# Editing a nanobody against a DUF6673 domain-containing protein

A phenylalanine sits among leucines and isoleucines on a largely helical face of the target, a DUF6673 domain-containing protein. In the starting model, the nanobody's CDR1 loop covered this ring, while CDR2 and CDR3 lay along a more polar stretch.

Target sequence: MIINGVELEDLDIYDVEVAEKYEKVIENINKNQKFEGLKDSVVIRKLCEEIFNVFNELFGEGTDRKVFGDRVNLKICLEAFASLTDQINSQKEELENIVSKYSPNRAQRRAKK

Starting nanobody: QVQLVESGGGLVQPGGSLRLSCVASGFTFLAMMTGFMGWFRQAPGKEREGLSRISNGVKGLTSYSDSVKGRFTISRDNAKNTVYLQMNSLKPEDTAVYYCARGNGIFLDPAEFDYWGQGTQVTVSS

The predicted pose of the binder on its target:
Amino acid sequence: MIINGVELEDLDIYDVEVAEKYEKVIENINKNQKFEGLKDSVVIRKLCEEIFNVFNELFGEGTDRKVFGDRVNLKICLEAFASLTDQINSQKEELENIVSKYSPNRAQRRAKK
Amino acid sequence: QVQLVESGGGLVQPGGSLRLSCVASGFTFLAMMTGFMGWFRQAPGKEREGLSRISNGVKGLTSYSDSVKGRFTISRDNAKNTVYLQMNSLKPEDTAVYYCARGNGIFLDPAEFDYWGQGTQVTVSS
Repeated sequence: MIINGVELEDLDIYDVEVAEKYEKVIENINKNQKFEGLKDSVVIRKLCEEIFNVFNELFGEGTDRKVFGDRVNLKICLEAFASLTDQINSQKEELENIVSKYSPNRAQRRAKK
Repeated sequence: QVQLVESGGGLVQPGGSLRLSCVASGFTFLAMMTGFMGWFRQAPGKEREGLSRISNGVKGLTSYSDSVKGRFTISRDNAKNTVYLQMNSLKPEDTAVYYCARGNGIFLDPAEFDYWGQGTQVTVSS
């Protein structure tokens, strides 16, 4: 996938270790909600740092530097995060389509997850 | 605290329409861009059945069960953190409690959804 002009390897969510890592990273984002009363610049920095951590956790340490350089820019970070999540969701839809072709009963296929 | 609240249920005649709403709150800004929202239903004495799901984030990728495809439409309003289920051509067999759910799973399987609303009753009777 290409994120902010940088080529990253696609995440293979069909691999259980990759899927579990992604789920853990997303769960941690859902728990970090401390923006009340903060200045805009502090919110910008906190959101960008969360996104930096997502990329480093998923693609390896230093990935945030490769993709974002020295920039702490909320628009760039949000666009990068949206591209990542869209790519993951597209894989999930593709898998559903594949499984539906080979089995008419979803219960018979739940073990494949 | 994460909450999902359904509304829009009620009594309707066969062939009628209803629009269900589900308001999501308590998710962080970034978390609202991940995973899926889904609609499920459960009739008395039956297992909870998955109906539709929509991906969160910028793209709204949709999927439907065969039982509702063509009659039900899932949609989303990101500004209101609200997911809708437009139900048309309703039949008596659509009578159930309807649930909104959120998860990270790829199938309409209740086990893949970890946040649930309280449900709203839909009754289709002549």

All structures and outcomes here came from comparing computed models, and none was measured. Residues are numbered sequentially along each chain, without an antibody numbering scheme. Each candidate was made by editing the best design so far.

## 1. Phe36Gln

Phe36 in CDR1 rested against target Asn89 and Lys92. Modeling suggested that glutamine here loosened binding, so the starting design stayed. The candidate could not be placed reliably, but a flexible amide may be a poor substitute for a broad ring.

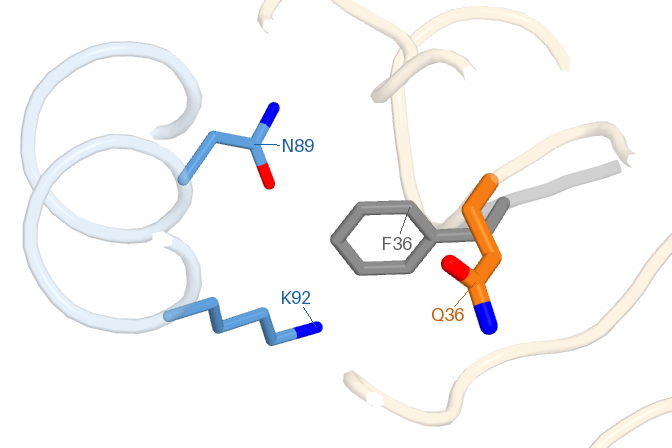
Phe36Gln, with the old side chain gray, the new one orange, and target Asn89 and Lys92 blue. These views use one predicted model apiece and draw its polar contacts as dashes; a bond that most other predictions lack is treated as absent in the text.

## 2. Gly35Thr

Gly35 in CDR1 only grazed target Asn89. Bearing threonine, the binder was predicted to bind far less strongly, and the edit was dropped. No dependable pose emerged; possibly a branched side chain did not fit the loop.

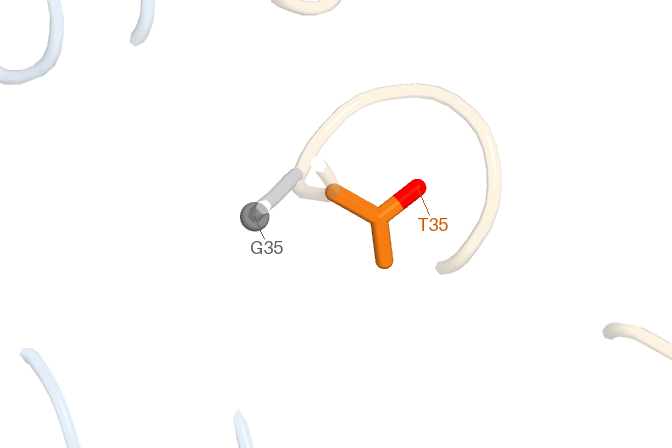
Gly35Thr, with no target residue near enough to draw.

## 3. Val58Lys and Ile106Gly

Val58 in CDR2 brushed target Ala82 and Asp86, while Ile106 in CDR3 lay against target Leu95. The computed verdict on the pair was much improved binding, and both edits were carried forward.

Lys58 formed a salt bridge with target Glu79, contacted Ala82 and made a backbone hydrogen bond to Asp86. Gly106 only skimmed target Lys92 and Glu96. Charge pairing may have helped, as may a more flexible CDR3, but neither edit was tested alone.

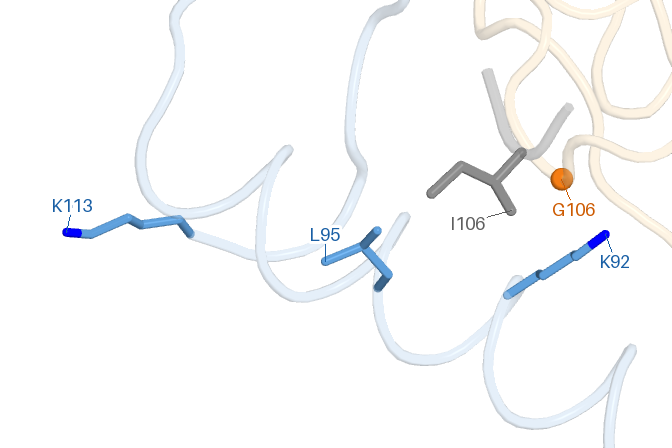
Ile106Gly with target Lys92, Leu95 and Lys113.

## 4. Leu30Ser

Leu30 in CDR1 nestled among target Gln33, Leu47, Glu50, Ile51 and Phe81, with a backbone hydrogen bond to Gln33. Serine sent predicted binding sharply down, so leucine stayed. The model gave no trustworthy placement, but a small polar group probably left this mostly hydrophobic pocket unfilled.

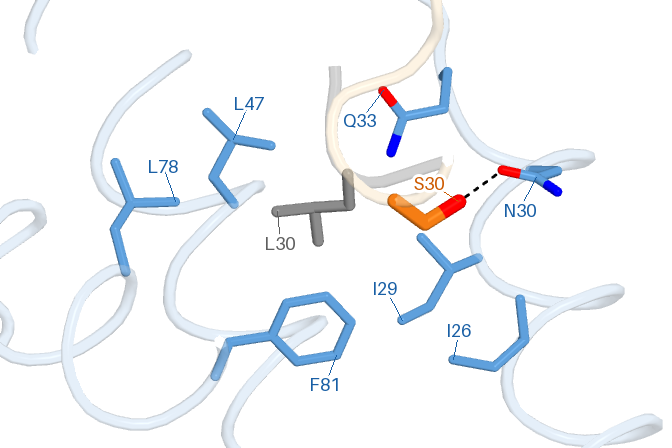
Leu30Ser with target residues including Ile29, Gln33, Leu47 and Phe81.

## 5. Asn56Val

Asn56 in CDR2 made a backbone hydrogen bond to target Asn89. Valine was predicted to reduce affinity and was not kept. It made no lasting target contact, although binder Ala31 now touched target Asn30. Branching close to the backbone may have shifted the loop.

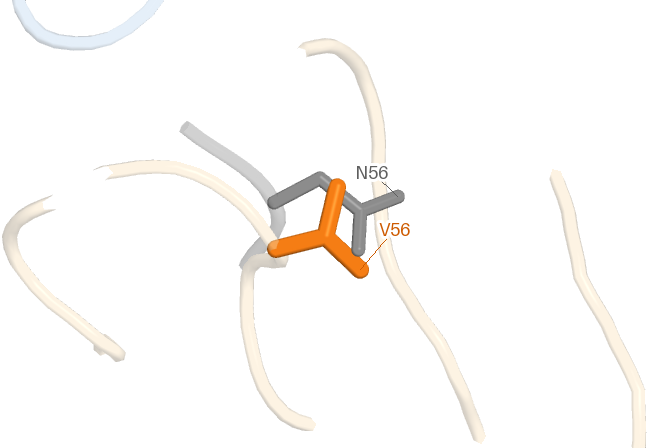
Asn56Val, with no target residue within drawing range.

## 6. Lys59Tyr

Lys59 in CDR2 lay against target Asp86 and made a backbone hydrogen bond to it. The modeled complex suggested that tyrosine loosened binding, so lysine remained. Tyr59 still touched Asp86, but the hydrogen bond vanished, as did one between binder Ser63 and target Glu96. Lysine's slender, charged chain may suit this acidic spot better.

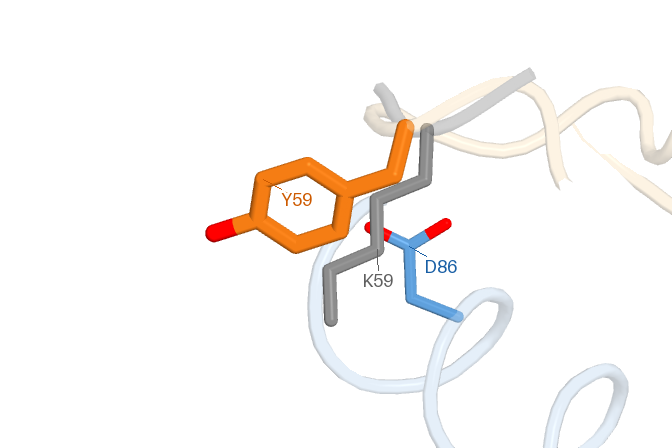
Lys59Tyr beside target Asp86.

## 7. Leu61Asp

Leu61 in CDR2 contacted target Ser90 and Glu93. Bearing aspartate, the binder was expected to bind about as strongly, and the best design so far stood.

Asp61 put a negative charge near target Glu93, and binder Ser63 lost its bond to target Glu96. Meanwhile, binder Phe36 and Arg53 reached Glu93, and binder Leu108 gained a backbone hydrogen bond to Glu96. Gains and losses may have canceled.

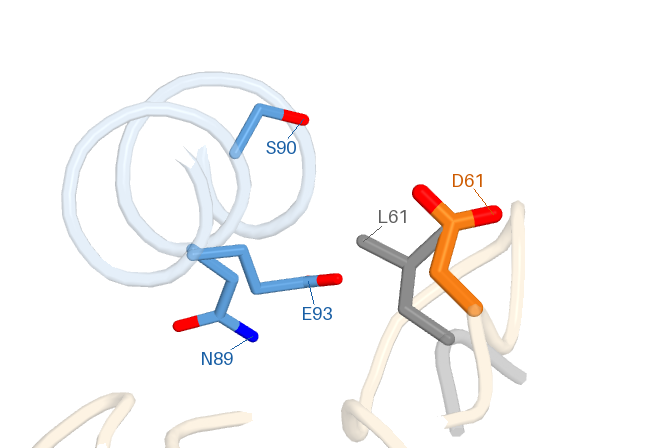
Leu61Asp with target Asn89, Ser90 and Glu93.

## 8. Met33Gln

Met33 in CDR1 leaned on target Phe81 and Ala82, with a backbone hydrogen bond to Thr85. Computed binding worsened with glutamine, and methionine was retained. Gln33 kept the Phe81 and Thr85 contacts but lost Ala82, and binder Ser63 again released target Glu96. An amide probably matches this nonpolar patch less well than a thioether.

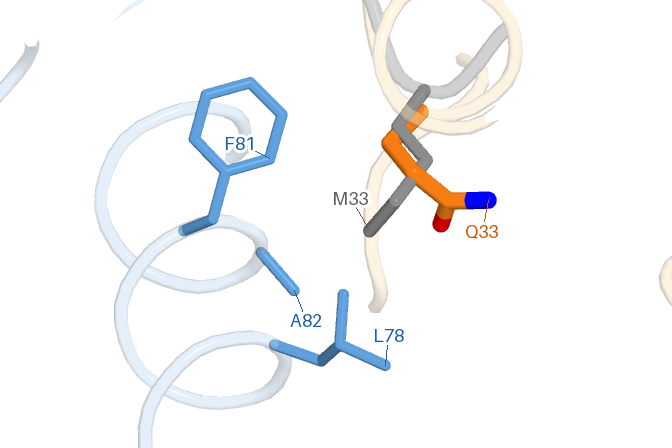
Met33Gln with target Leu78, Phe81 and Ala82.

## 9. Gly35Leu

In the best design so far, Gly35 made a backbone hydrogen bond to target Asn89. Predicted binding fell steeply with leucine, which was discarded. Without a reliable pose, crowding near that backbone contact was only a plausible explanation.

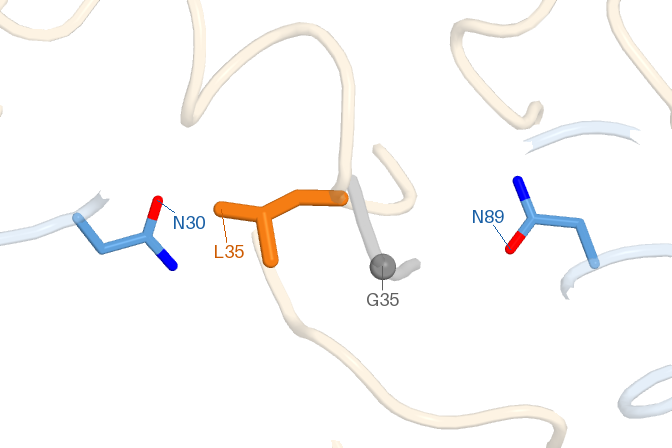
Gly35Leu with target Asn30 and Asn89.

## 10. Lys59Arg

This edit kept the positive charge of Lys59, which contacted target Asp86. Arginine was predicted to reduce affinity, so lysine stayed. Arg59 preserved both interactions with Asp86 and added a hydrogen bond to target Ser90, while binder Phe29 lost a backbone hydrogen bond to target Gln33. These contacts did not clearly explain the result, but charge alone seemed insufficient.

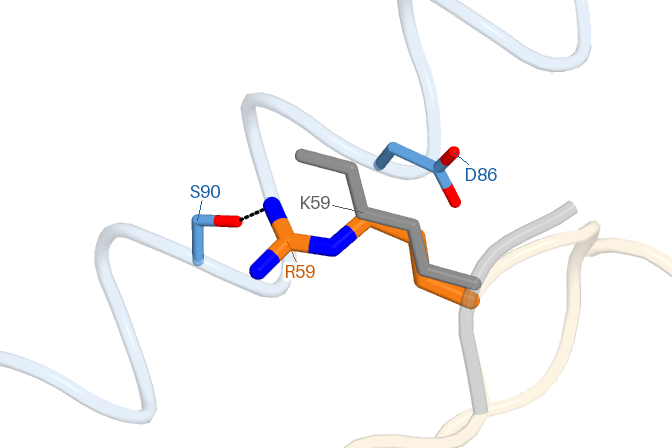
Lys59Arg with target Asp86 and Ser90.

## 11. Gly35Asn

Asparagine replaced Gly35, the backbone partner of target Asn89. Modeling suggested much looser binding, and glycine was kept. The complex could not be modeled with confidence. Asparagine can adopt some of glycine's unusual backbone angles, so the likelier problem was room for a side chain.

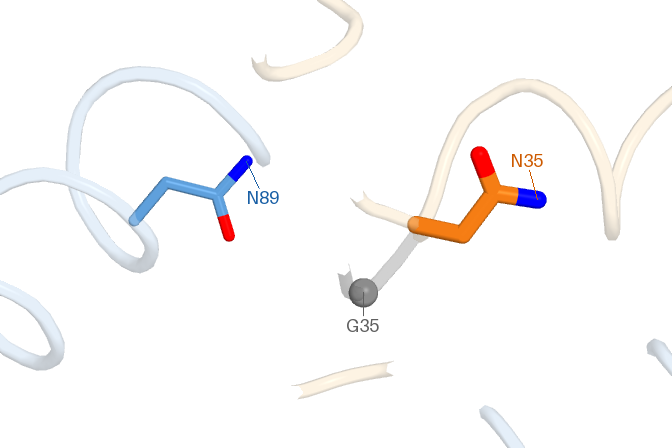
Gly35Asn beside target Asn89.

## 12. Leu30Tyr

Binder Leu30 occupied the pocket lined by target Leu47, Ile51 and Phe81. Bearing tyrosine, the binder was predicted to bind far less strongly, and the candidate was set aside.

Tyr30 kept the pocket contacts, reached target Ile29, and hydrogen-bonded to Glu50 and the Leu47 backbone. Binder Ala31 gained a backbone hydrogen bond to target Asn30, but binder Thr28 lost its bond to the target Ile29 backbone. The bulky ring may have displaced CDR1, a cost that added contacts would not reveal.

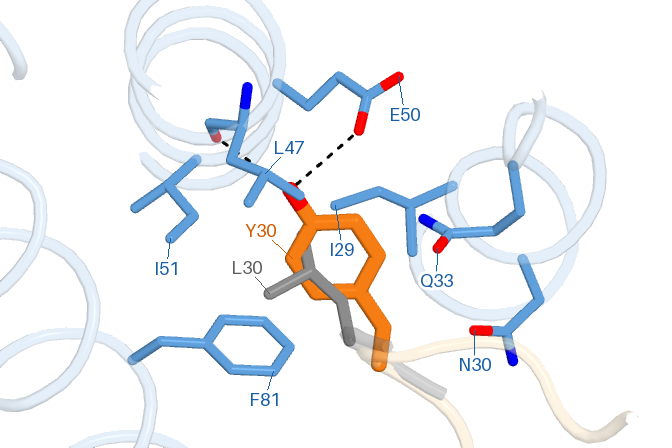
Leu30Tyr with target residues including Leu47, Glu50, Ile51 and Phe81.

## 13. Gly106Asn

Gly106 in CDR3 made only glancing contact with target Lys92 and Glu96. The computed verdict on asparagine was weaker binding, so glycine remained. Asn106 scarcely reached Glu96, and may have restricted the loop while offering little in return.

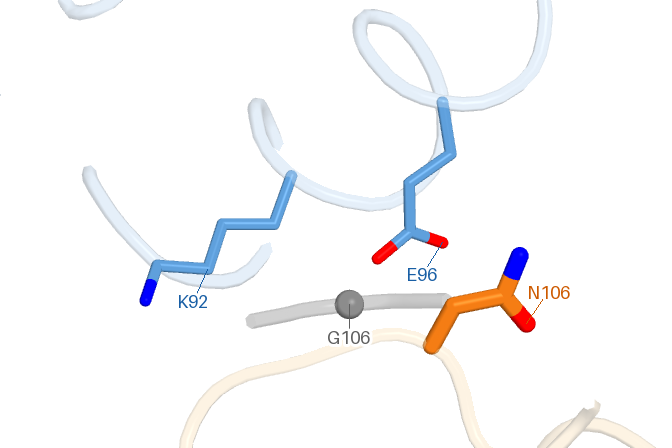
Gly106Asn with target Lys92 and Glu96.

## 14. Phe36His

Binder Phe36 still lay across target Asn89 and Lys92. Histidine brought predicted binding down and was not adopted. It touched the same partners, while binder Ala31 gained contact with target Asn30 and binder Phe29 lost its backbone bond to target Gln33. Together with the glutamine result, this suggested a preference for a larger, nonpolar surface.

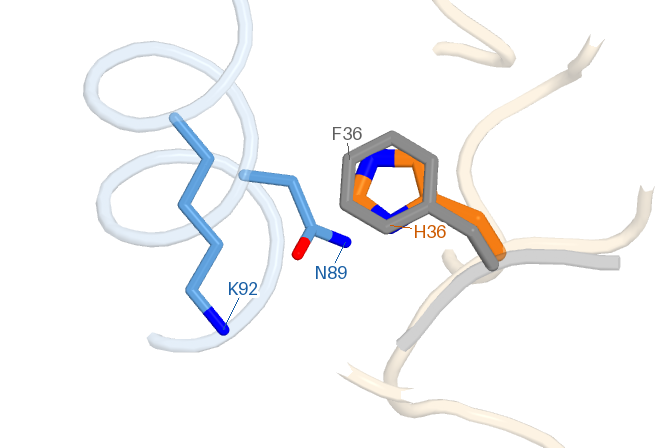
Phe36His with target Asn89 and Lys92.

## 15. Gly35Ile

Isoleucine took the place of Gly35 beside target Asn89. It was predicted to reduce affinity greatly and was dropped. Again no credible pose emerged. Polar and nonpolar replacements had fared alike, which pointed to a need for glycine's small size or backbone freedom.

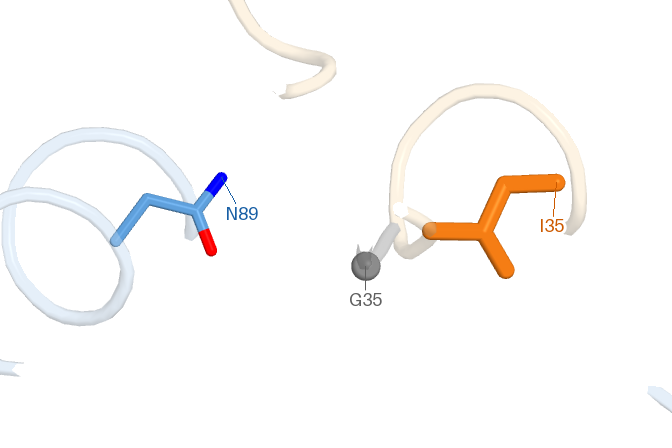
Gly35Ile beside target Asn89.

## 16. Asn104Gln

Asn104 in CDR3 made a backbone hydrogen bond to target Lys92. The modeled complex suggested that glutamine tightened binding, and this candidate became the best design so far. Gln104 kept the bond and also met target Ile26, probably because its extra methylene supplied the reach.

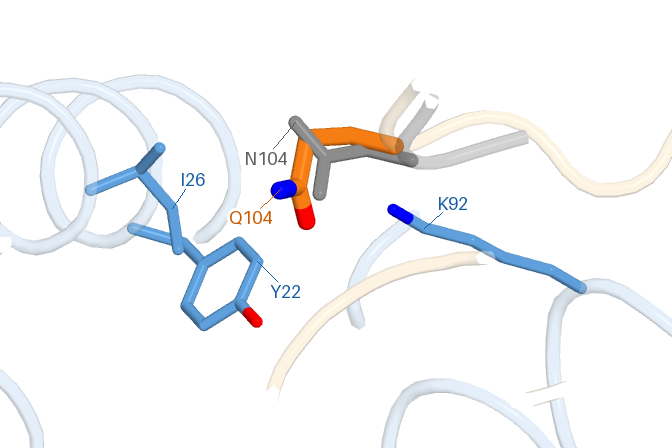
Asn104Gln with target Tyr22, Ile26 and Lys92.

## 17. Thr34Asn

Thr34 in CDR1 sat against target Ile26 and Phe81. Bearing asparagine, the binder was expected to bind less strongly, so threonine stayed.

Asn34 touched target Ile26 and Thr85 and hydrogen-bonded to Asn30, but left Phe81. Other CDR1 residues gained contacts, whereas binder Gln104 lost target Ile26 and binder Ser63 lost target Glu96. Threonine's methyl group probably suits the aromatic ring better than an amide does.

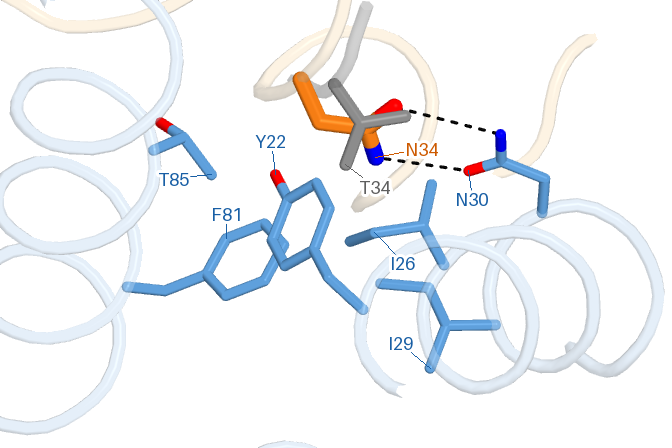
Thr34Asn with target residues including Ile26, Asn30, Phe81 and Thr85.

## 18. Phe29Leu

Phe29 in CDR1 rested on target Leu78. Computed binding improved with leucine, and the edit was kept. Leu29 maintained that contact, and binder Met33 now reached Leu78 too. The smaller side chain may have let both residues settle around it.

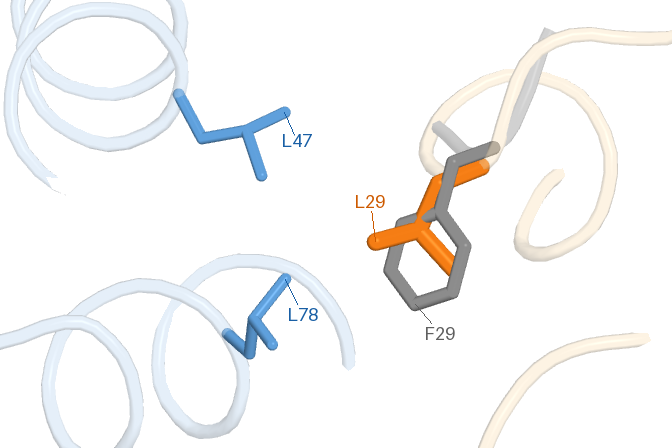
Phe29Leu with target Leu47 and Leu78.

## The resulting design

The best design overall carried Phe29Leu, Val58Lys, Asn104Gln and Ile106Gly. Its interface was modeled with confidence, and its predicted binding was far better than the start's.

Final nanobody: QVQLVESGGGLVQPGGSLRLSCVASGFTLLAMMTGFMGWFRQAPGKEREGLSRISNGKKGLTSYSDSVKGRFTISRDNAKNTVYLQMNSLKPEDTAVYYCARGQGGFLDPAEFDYWGQGTQVTVSS

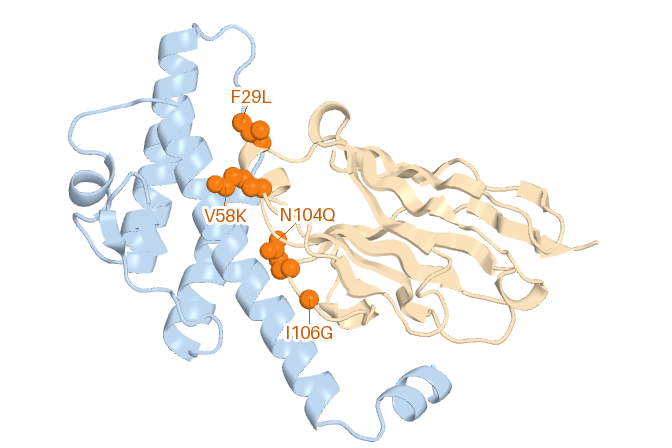
The final complex, with the target pale blue, the binder pale orange and the changed side chains as orange spheres.

## What this target wants from a binder

The predictions favored moderately sized, largely nonpolar CDR1 side chains around target Phe81 and Leu78: leucine at binder positions 29 and 30, methionine at 33 and threonine at 34. Beside target Asn89, they favored glycine at 35 and phenylalanine at 36.

In CDR2, the favored design kept Asn56 and set Arg53, Lys58 and Lys59 against target Glu96, Glu79 and Asp86, respectively. In CDR3, it had Gln104 reaching target Ile26, and glycine at 106. Arg53 was never varied, and the gain from Lys58 and Gly106 could be assigned only to the pair.

The largest predicted penalties came from every side chain tried at binder position 35 and from serine or tyrosine at 30. The models also disfavored amides at 33, 34, 36 and 106, histidine at 36, valine at 56, and bulkier replacements for Lys59. Extra hydrogen bonds were no guarantee of better predicted binding.